# Reshaping a minibinder for a cyanobacterial nucleotidyltransferase

The target was a nucleotidyltransferase from Cyanobacteriota, or possibly one domain of it, and the binder was a 90-residue miniprotein.

Target sequence: MAATIQKLATAFPLPYEQLVDFCESWEVTELALFGSILRDDFGPESDIDFLVTFAPNSHRSLLDLVKMEQQLENLLCRKVDLITKKSIEQSHNWIRRQAILDTAQVIYAT

Starting design: MKIIKLSMSPEEFIERVKRKFPPLTEEEKEERYKELEEIKKKNKDEFEKYILKGSSYTEPIKDEDGNIYYLIVDKKGNFFLILLPPKELQ

The predicted pose of the binder on its target:
């Protein structure tokens, strides 16, 4: 089954073709947006927040996540906060966990 | 054990990491510093190859999978990341 792309009408337009290339290069299985980019309060100082999922057998180090963030920041010319779905699901901060998981919008999935 | 020289600024890397993981307590840091000294003793040749004598900064970090990282800035400003697997795999 080919990858599924869900283009969203956001205040910050996204380069979906390059985001697909990014996801393929890192073997991402799901990439979602969350946070202010999905709301009307997104502004010039807002970060772009991504929620990323990898295949179950994938092992991504802290260094990999930092490199991924840098690549996205270079691509988007904006600060990026890249968070794994695993880390949010394991978070003891249930308010933040619920808010992110309930509002995240998947833009790339395999 | 891996030793990786980083081109990213130490300040930028630390900022990104602090957003992702809670900081270690001072007690946890002291335990990790003791472990680092033991690792340096066991791997003296490798440390002398990459890391010059004397560091201006060392900070331990633990990720969600239990991997231990040490951030080291030497006196020349070179930035290194030392990656250890979870303790049961060492």
């Amino acid at each position: 089954m080919a990858a599924t792309i869900q283009k969203l009408a956001t205040a910050f337009p996204l380069p979906y073709e390059q985001l697909v290339d990014f996801c393929e290069s890192w073997e991402v299985t799901e990439l979602a947006l969350f946070g202010s980019i999905l709301r009307d309060d997104f502004g010039p100082e807002s970060d772009i927040d991504f929620l990323v999922t990898f295949a179950p057998n994938s092992h991504r180090s802290l260094l990999d996540l930092v490199k991924m963030e840098q690549q996205l920041e270079n691509l988007l010319c904006r600060k990026v906060d890249l968070i794994t779905k695993k880390s949010i699901e394991q978070s003891h901060n249930w308010i933040r966990r619920q808010a992110i998981l309930d509002t995240a919008q998947v833009i790339y999935a395999t | 054990m891996k030793i990786i020289k980083l081109s990213m600024s130490p300040e930028e890397f630390i900022e990104r990491v602090k957003r992702k993981f809670p900081p270690l307590t001072e007690e946890e840091k002291e335990e990790r510093y003791k472990e680092l000294e033991e690792i340096k003793k066991k791997n003296k040749d490798e440390f002398e190859k990459y890391i010059l004598k004397g560091s201006s900064y060392t900070e331990p970090i633990k990720d969600e999978d239990g991997n231990i990282y040490y951030l080291i800035v030497d006196k020349k400003g070179n930035f290194f990341l030392i990656l250890l697997p979870p303790k049961e795999l060492q």

All structures and changes in binding described here came from computation, not experiment.

The starting design sat over a hydrophobic patch on a target helix. Binder residues Phe13, Val17, Phe21, Ile61 and Tyr69 surrounded target Leu62, while Ile4 and Leu81 met target Leu63, and Met8, Phe13 and Arg16 covered target Val66. Alongside, Arg16, Arg19 and Lys20 on the binder's first helix faced the target's acidic Glu69, Glu73 and Asp81. A binder loop carrying Glu64 and Asp65 reached target Thr84 and Lys86.

Each round made replacements in the baseline, the best binder design up to that point.

## Round 1: Arg19→Glu

Binder Arg19 formed salt bridges with target Glu69 and Asp81, but also lay near the target's positive Lys79. Reversing its charge was computed to be unfavorable, and the baseline stood. The variant could not be placed reliably, probably because glutamate faced two acids that repelled it.

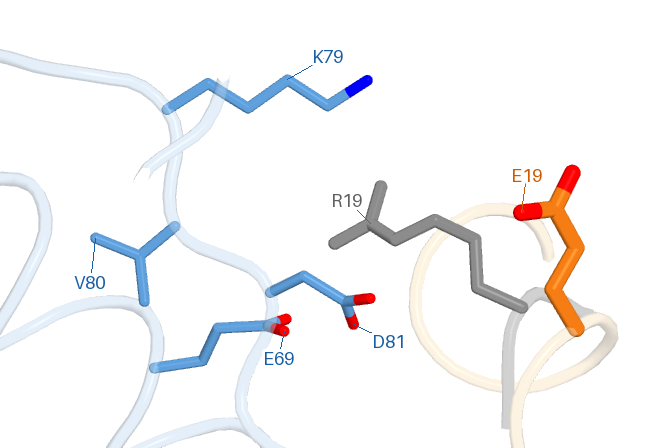
Arg19→Glu near target Glu69, Lys79 and Asp81, with the old side chain gray, the new one orange and target residues blue. Here and below, any dashes link polar atoms that lie close in one sampled model; the text follows the consensus of the predictions, so the two can differ.

## Round 2: Phe21→Tyr

Phe21, in the loop after the binder's first helix, rested against target Leu62. The modelled interface improved, and tyrosine entered the baseline. Its ring kept the same contact, leaving the benefit of the added hydroxyl unexplained.

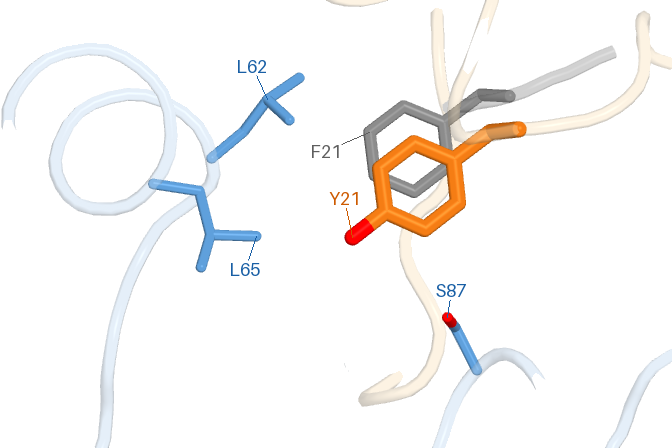
Phe21→Tyr beside target Leu62, Leu65 and Ser87.

## Round 3: Met8→Ala/Phe13→Trp/Lys20→Glu

Binder Met8 touched target Val66, and Phe13 spanned target Leu62, Leu63 and Val66. Lys20 paired with target Glu69 and Asp81 and hydrogen-bonded to the target backbone at Leu82.

The combination was predicted to weaken binding greatly and was dropped. No dependable binding arrangement emerged. Lost packing, an oversized ring and charge repulsion could each have contributed.

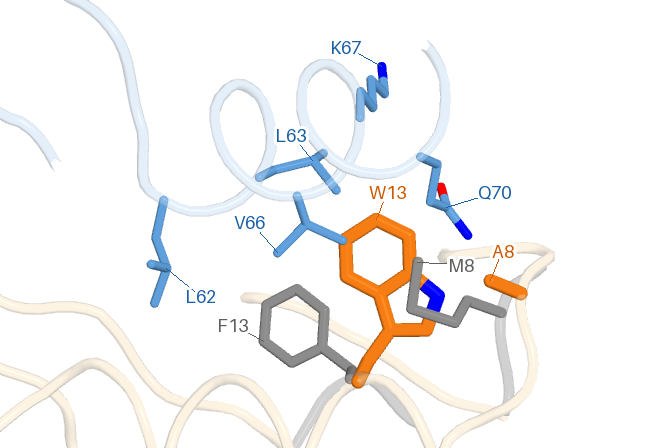
Phe13→Trp and Met8→Ala overlaid on the baseline pose, near target Leu62, Leu63 and Val66.

## Round 4: Arg16→His/Arg19→Lys/Leu81→Ala

Binder Arg16 lay across target Val66 and bridged to target Glu69 and Glu73. Arg19 also paired with target Glu69, while Leu81 grazed target Leu63.

The modelled interface deteriorated sharply, so the baseline stayed. The binder's position became uncertain. Histidine, short and mostly neutral, probably could not replace arginine's salt bridges, though its effect was not isolated.

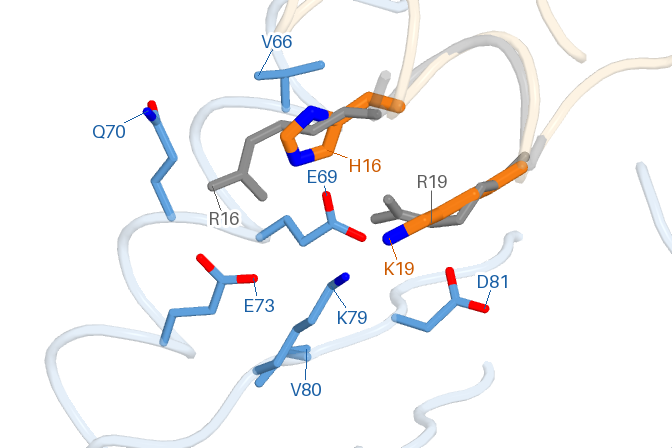
Arg16→His and Arg19→Lys overlaid on the baseline pose, near target Glu69, Glu73 and Asp81.

## Round 5: Ile4→Ser/Ile14→Leu/Leu83→Phe

On the binder's strands, Ile4 pressed against target Leu63 and Leu83 brushed target Ser61. Ile14, on the first helix, had no lasting target contact.

This set was computed to be favorable and was adopted. Ser4 only skimmed target Leu63, neither Leu14 nor Phe83 held a steady contact, and binder Met8 picked up packing against target Gln70. These contacts did not clearly explain the gain.

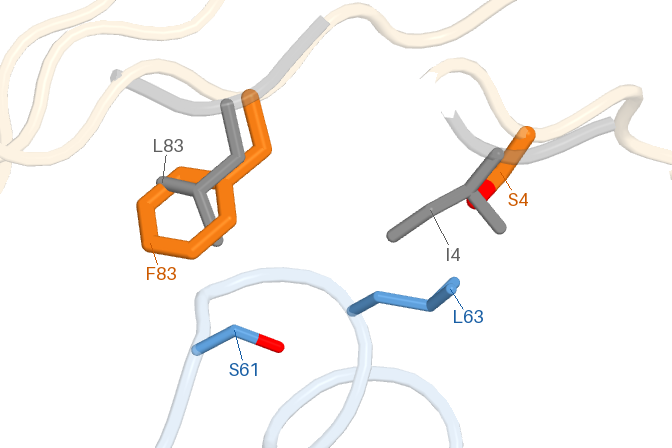
Ile4→Ser and Leu83→Phe near target Ser61 and Leu63.

## Round 6: Tyr69→Asn

Tyr69, on the binder's third strand, both packed against target Leu62 and hydrogen-bonded to its backbone. Asparagine was predicted to weaken binding and was set aside. It kept the packing but lost the hydrogen bond, a loss that may have outweighed new packing between binder Glu64 and target Thr84.

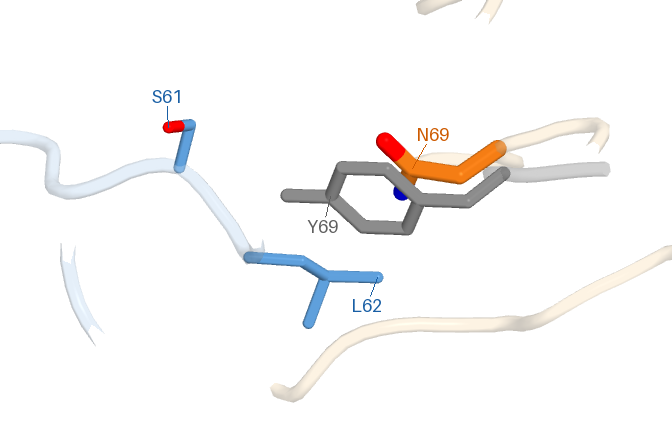
Tyr69→Asn beside target Ser61 and Leu62.

## Round 7: Met8→Pro/Tyr69→Val

From a binder loop, Met8 covered target Val66 and Gln70, while Tyr69 held target Leu62. The pair was computed to be highly unfavorable and was discarded. The complex had no well-defined geometry. Valine's side chain cannot hydrogen-bond, and proline may have distorted the loop while giving up methionine's reach.

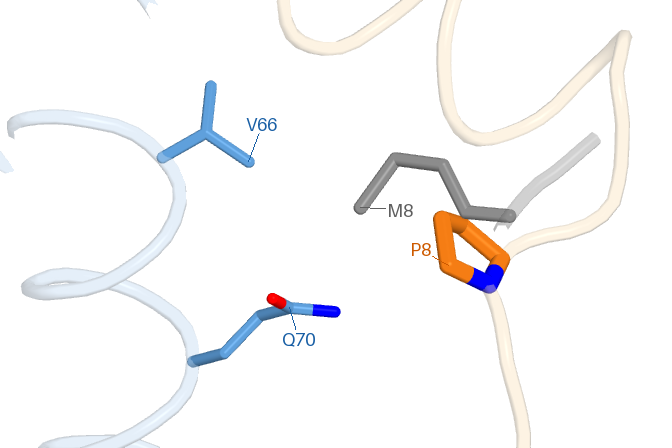
Met8→Pro overlaid on the baseline pose, near target Val66 and Gln70.

## Round 8: Ser4→Glu/Tyr69→Asp

Binder Ser4 lightly touched target Leu63, and Tyr69 still bonded to the backbone of target Leu62. With two acids in their place, the modelled interface deteriorated, and neither was kept.

Glu4 gained packing against target Leu63 and a salt bridge to target Lys67. However, Asp69 lost the backbone bond and merely grazed target Ser61 and Leu62. A charge probably fitted poorly beside that leucine.

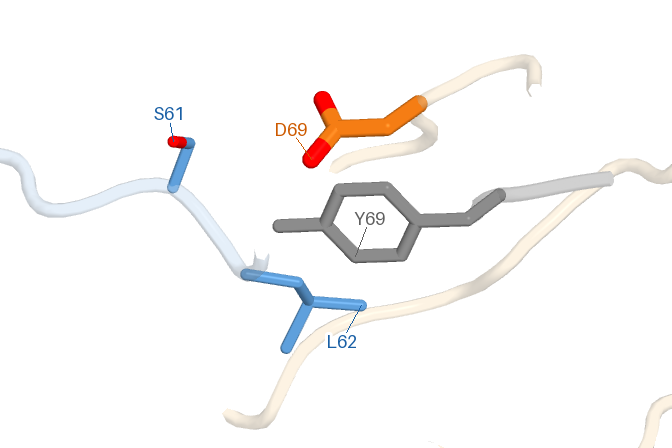
Tyr69→Asp beside target Ser61 and Leu62.

## Round 9: Tyr69→Asn/Val73→Gln/Leu81→Val

In the binder's sheet, Tyr69 gripped target Leu62, Leu81 just reached target Leu63, and Val73 had no steady target partner. Together, the replacements were predicted to strengthen binding and became the baseline.

This time Asn69 retained both the packing and the backbone hydrogen bond. Val81 and Phe13 settled against target Leu63, Lys2 paired with target Asp64, and Glu12 bonded to target Gln70, although Arg19 lost target Asp81. Since asparagine alone had been unfavorable, one or both companions probably let the sheet sit differently.

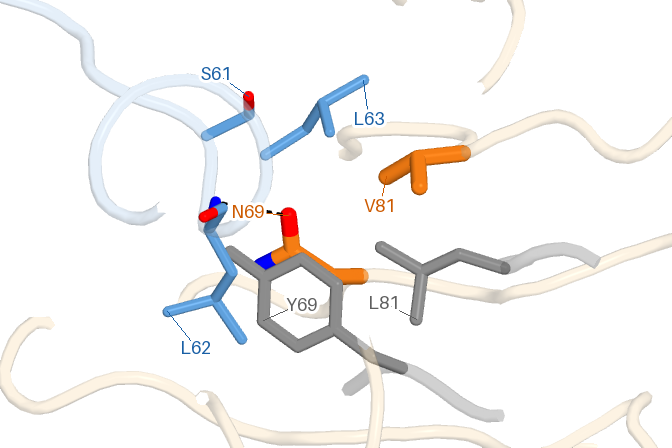
Tyr69→Asn and Leu81→Val near target Ser61, Leu62 and Leu63.

## Round 10: Ser4→Val/Asn69→Glu/Phe83→Tyr

Binder Ser4 skimmed target Leu63, and Asn69 bonded to target Leu62. Phe83 by now lay along the target's loop of His59, Arg60 and Ser61.

Predicted binding weakened substantially, and the baseline held. Val4 packed against target Leu63 and Glu69 preserved the backbone bond, but Tyr83 touched only target Ser61 and binder Lys2 lost its salt bridge. Reduced loop coverage and an acid beside target Leu62 were plausible costs.

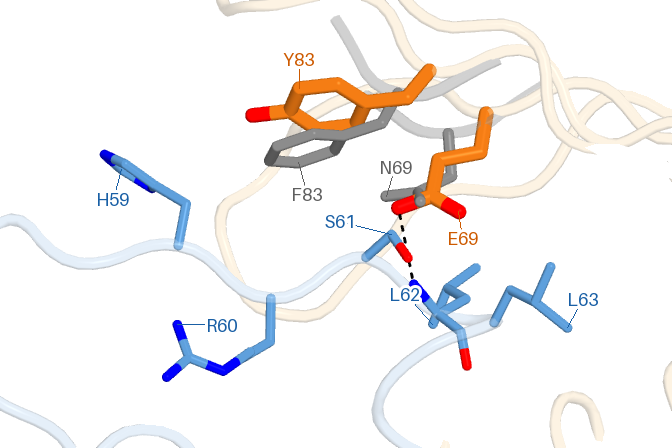
Asn69→Glu and Phe83→Tyr along target residues His59 through Leu63.

## Round 11: Lys76→Asn/Phe83→Trp

Binder Phe83 covered target His59, Arg60 and Ser61, whereas Lys76, in a loop, made no sustained contact. The modelled interface improved, and both replacements were carried forward.

Trp83 lay against target His59 and Ser61, and binder Lys2 gained a hydrogen bond to the backbone of target His59. The larger ring may have helped seat this edge, though an indirect effect of the noncontacting Asn76 could not be excluded.

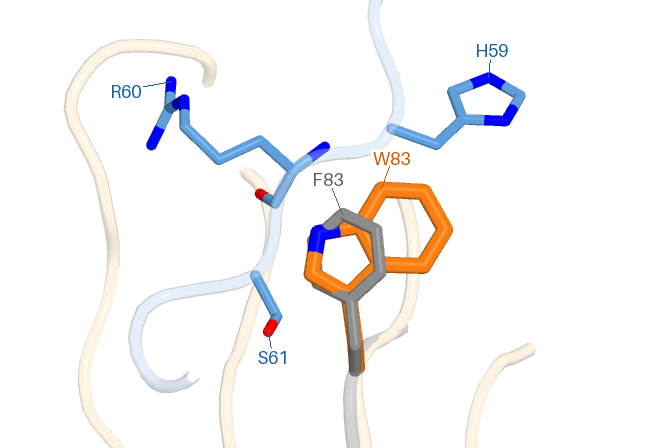
Phe83→Trp beside target His59, Arg60 and Ser61.

## Round 12: Thr58→Ile

Thr58 occupied a binder loop with no steady hold on the target. Isoleucine was computed to be strongly unfavorable and was rejected. It made no lasting contact either, yet binder Lys2 lost its bond to target His59. A change in the binder's own shape was possible, but the contacts hardly explained so large an effect.

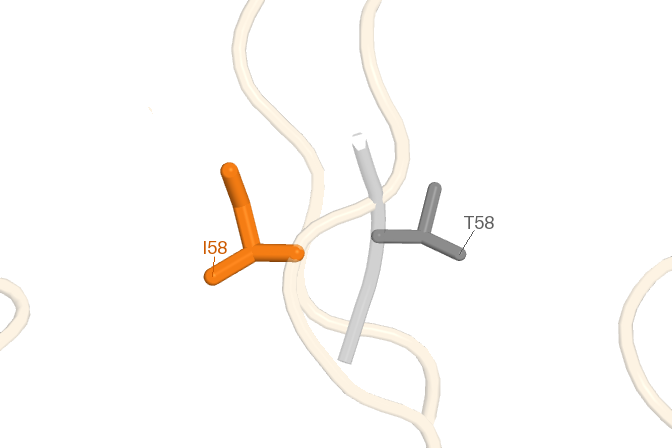
Thr58→Ile, with no target residue close enough to show.

## Round 13: Thr25→Ser/Glu35→Gln/Ser55→Ala

Thr25 and Ser55 sat in binder loops and Glu35 on its second helix, none engaging the target consistently. Predicted binding was essentially unchanged, so the baseline remained. Binder Glu64 gained a backbone hydrogen bond with target Gln90. The new side chains stayed out of the interface, which probably made these mild changes tolerable.

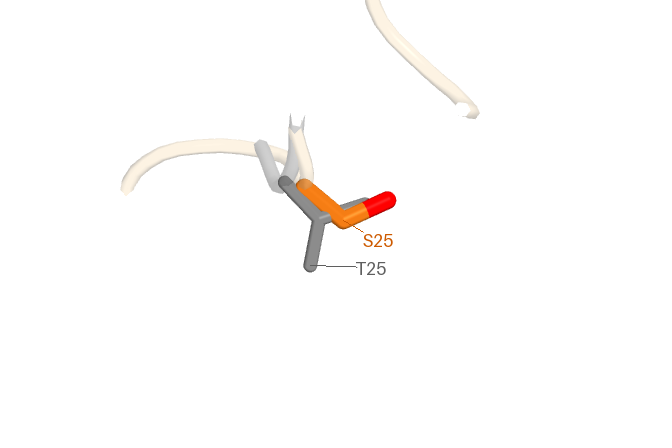
Thr25→Ser, with no target residue within drawing range.

## Round 14: Leu6→Ile/Glu12→Asp/Asp65→Ser

Binder Leu6 leaned on target Leu63, Glu12 hydrogen-bonded to target Gln70, and Asp65 formed a salt bridge with target Lys86. The modelled interface deteriorated markedly, and the set was dropped.

Ile6 kept its packing, but the shorter Asp12 scarcely reached its partner and Ser65 offered only a hydrogen bond. Binder Lys2 also lost target His59, and Phe13 lost target Leu62. Several small losses may have added up.

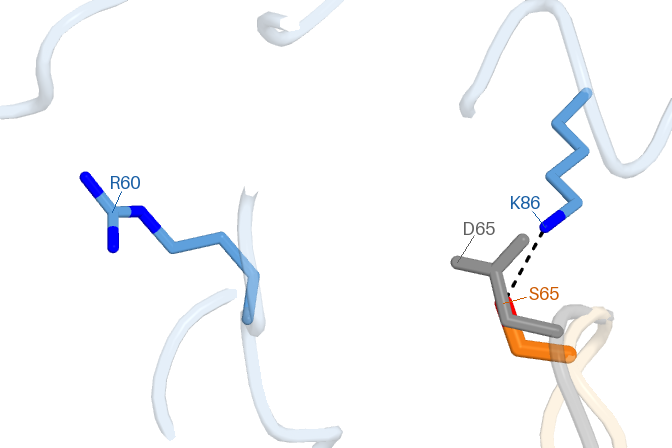
Asp65→Ser near target Arg60 and Lys86.

## Round 15: Pro85→Thr

Pro85 followed the binder's last strand and had no persistent target contact. Threonine was predicted to weaken binding and was not retained. It formed no steady contact either, so the interface offered no explanation, although proline's rigidity might have mattered in this setting.

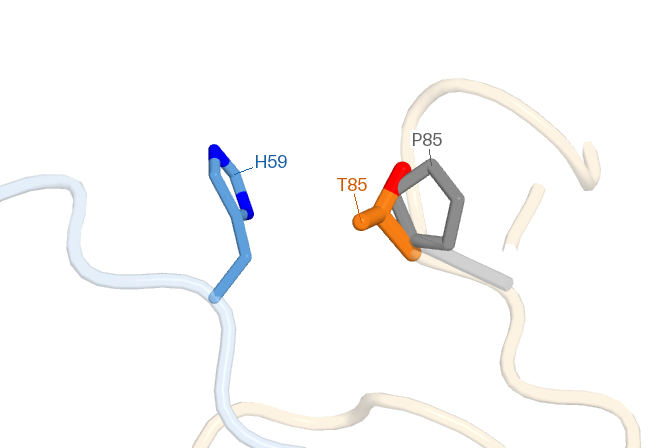
Pro85→Thr near target His59.

## Round 16: Phe13→Met/Arg19→Leu/Glu64→Ile

Binder Phe13 covered the central hydrophobic patch, and Arg19 paired with target Glu69. Glu64 hydrogen-bonded to target Thr84 and lay against target Lys86 and Ser87.

The trio was computed to be very unfavorable, leaving the baseline intact. No trustworthy placement was found. Removing an aromatic ring, a salt bridge and a hydrogen-bonding group together probably cost too many anchors.

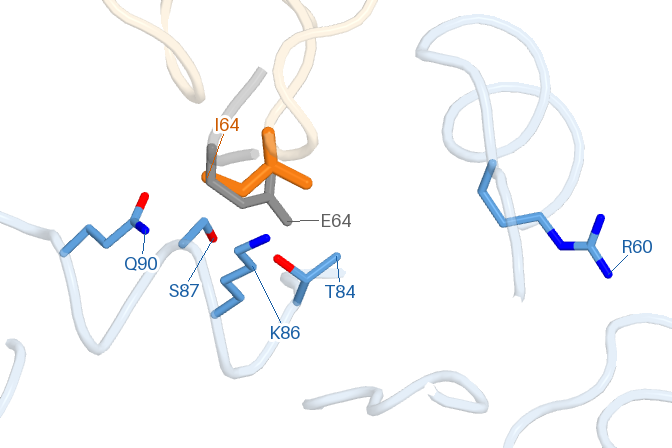
Glu64→Ile near target Thr84, Lys86 and Ser87.

## Round 17: Ser4→His/Tyr21→Ser/Trp83→Arg

Binder Ser4 brushed target Leu63, Tyr21 flanked target Leu62, and Trp83 covered target His59 and Ser61. These replacements were predicted to weaken binding severely and were discarded.

His4 packed against target Leu63, but binder Leu6 lost that contact. Ser21 hardly reached target Leu62, Arg83 kept only target Ser61, and binder Lys2 lost both partners. Giving up two aromatic surfaces was a likely cause.

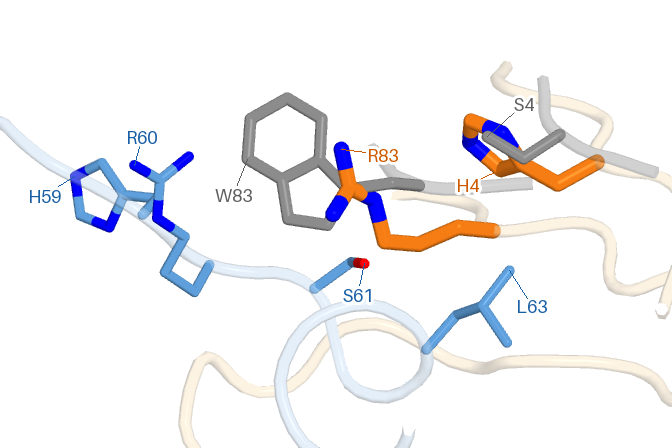
Trp83→Arg and Ser4→His near target His59, Ser61 and Leu63.

## Round 18: Trp83→Phe/Pro85→Thr

Binder Trp83 rested on target His59 and Ser61, while Pro85 lacked a regular partner. The modelled interface was about as good as before, and the baseline was kept.

Phe83 spanned target His59, Arg60 and Ser61. Thr85 now touched target His59, while binder Lys2 lost its bond there. Threonine alone had been unfavorable, so the smaller ring may have allowed it a compensating contact.

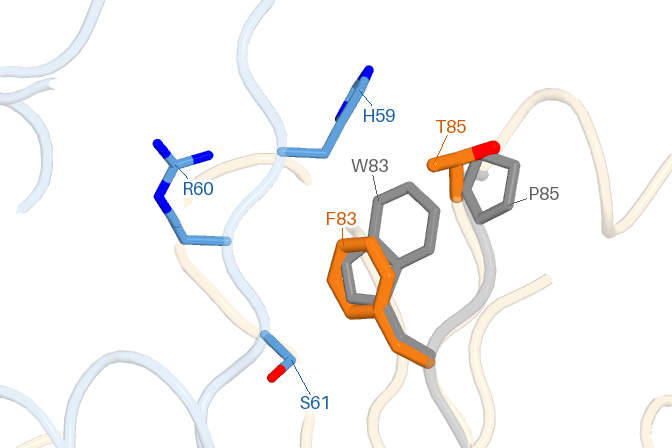
Trp83→Phe and Pro85→Thr beside target His59, Arg60 and Ser61.

## Round 19: Lys2→Arg/Ile68→Val/Trp83→Ser

Binder Lys2 linked to target His59 and Asp64, Trp83 covered the target loop, and Ile68 had no steady target contact. The result was computed to be far less favorable, and the baseline stood.

Arg2 only grazed target Ser61 and Asp64, and neither Ser83 nor Val68 held a contact. Binder Leu6, Phe13 and Asp63 each lost packing against a target leucine, suggesting that disruption at the edge spread inward.

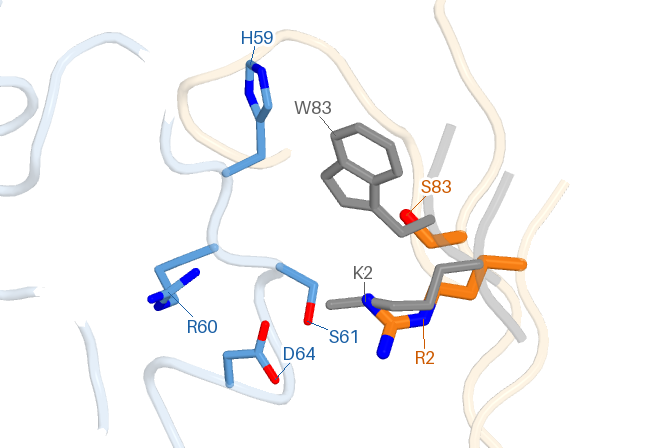
Lys2→Arg and Trp83→Ser near target His59, Ser61 and Asp64.

## The resulting design

The best design came from round 11 and was predicted to bind far better than the start. It carried Ile4→Ser/Ile14→Leu/Phe21→Tyr/Tyr69→Asn/Val73→Gln/Lys76→Asn/Leu81→Val/Leu83→Trp, and its interface was modelled with confidence.

Final sequence: MKISKLSMSPEEFLERVKRKYPPLTEEEKEERYKELEEIKKKNKDEFEKYILKGSSYTEPIKDEDGNINYLIQDKNGNFFVIWLPPKELQ

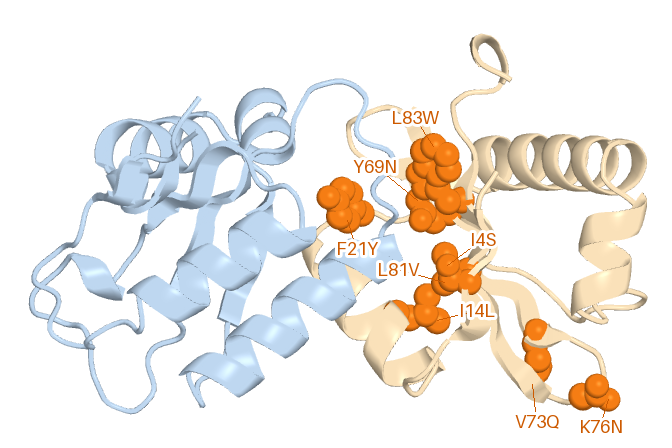
The final complex, with the target pale blue, the binder pale orange and side chains that differ from the start as orange spheres.

## What this target wants from a binder

The predictions favored hydrophobic cover over target Leu62, Leu63 and Val66, supplied by binder Leu6, Met8, Phe13, Val17, Tyr21, Ile61 and Val81. At binder position 69 they favored a neutral side chain able to hydrogen-bond to the backbone of target Leu62, with asparagine succeeding only alongside other replacements.

Around that center, the favored design matched charges. Binder Arg16, Arg19 and Lys20 faced target Glu69, Glu73 and Asp81, Lys2 met target Asp64, and Asp65 met target Lys86. Binder Glu12 and Glu64 added hydrogen bonds to target Gln70 and Thr84. Tryptophan or phenylalanine at binder position 83 suited the target's His59 loop.

The predictions argued against acids facing the acidic patch or target Leu62, and against trading aromatic contacts for small or charged side chains, although much of that evidence came from combined replacements. They also favored keeping binder Thr58 and, beside Trp83, Pro85, even though neither held a steady contact with the target.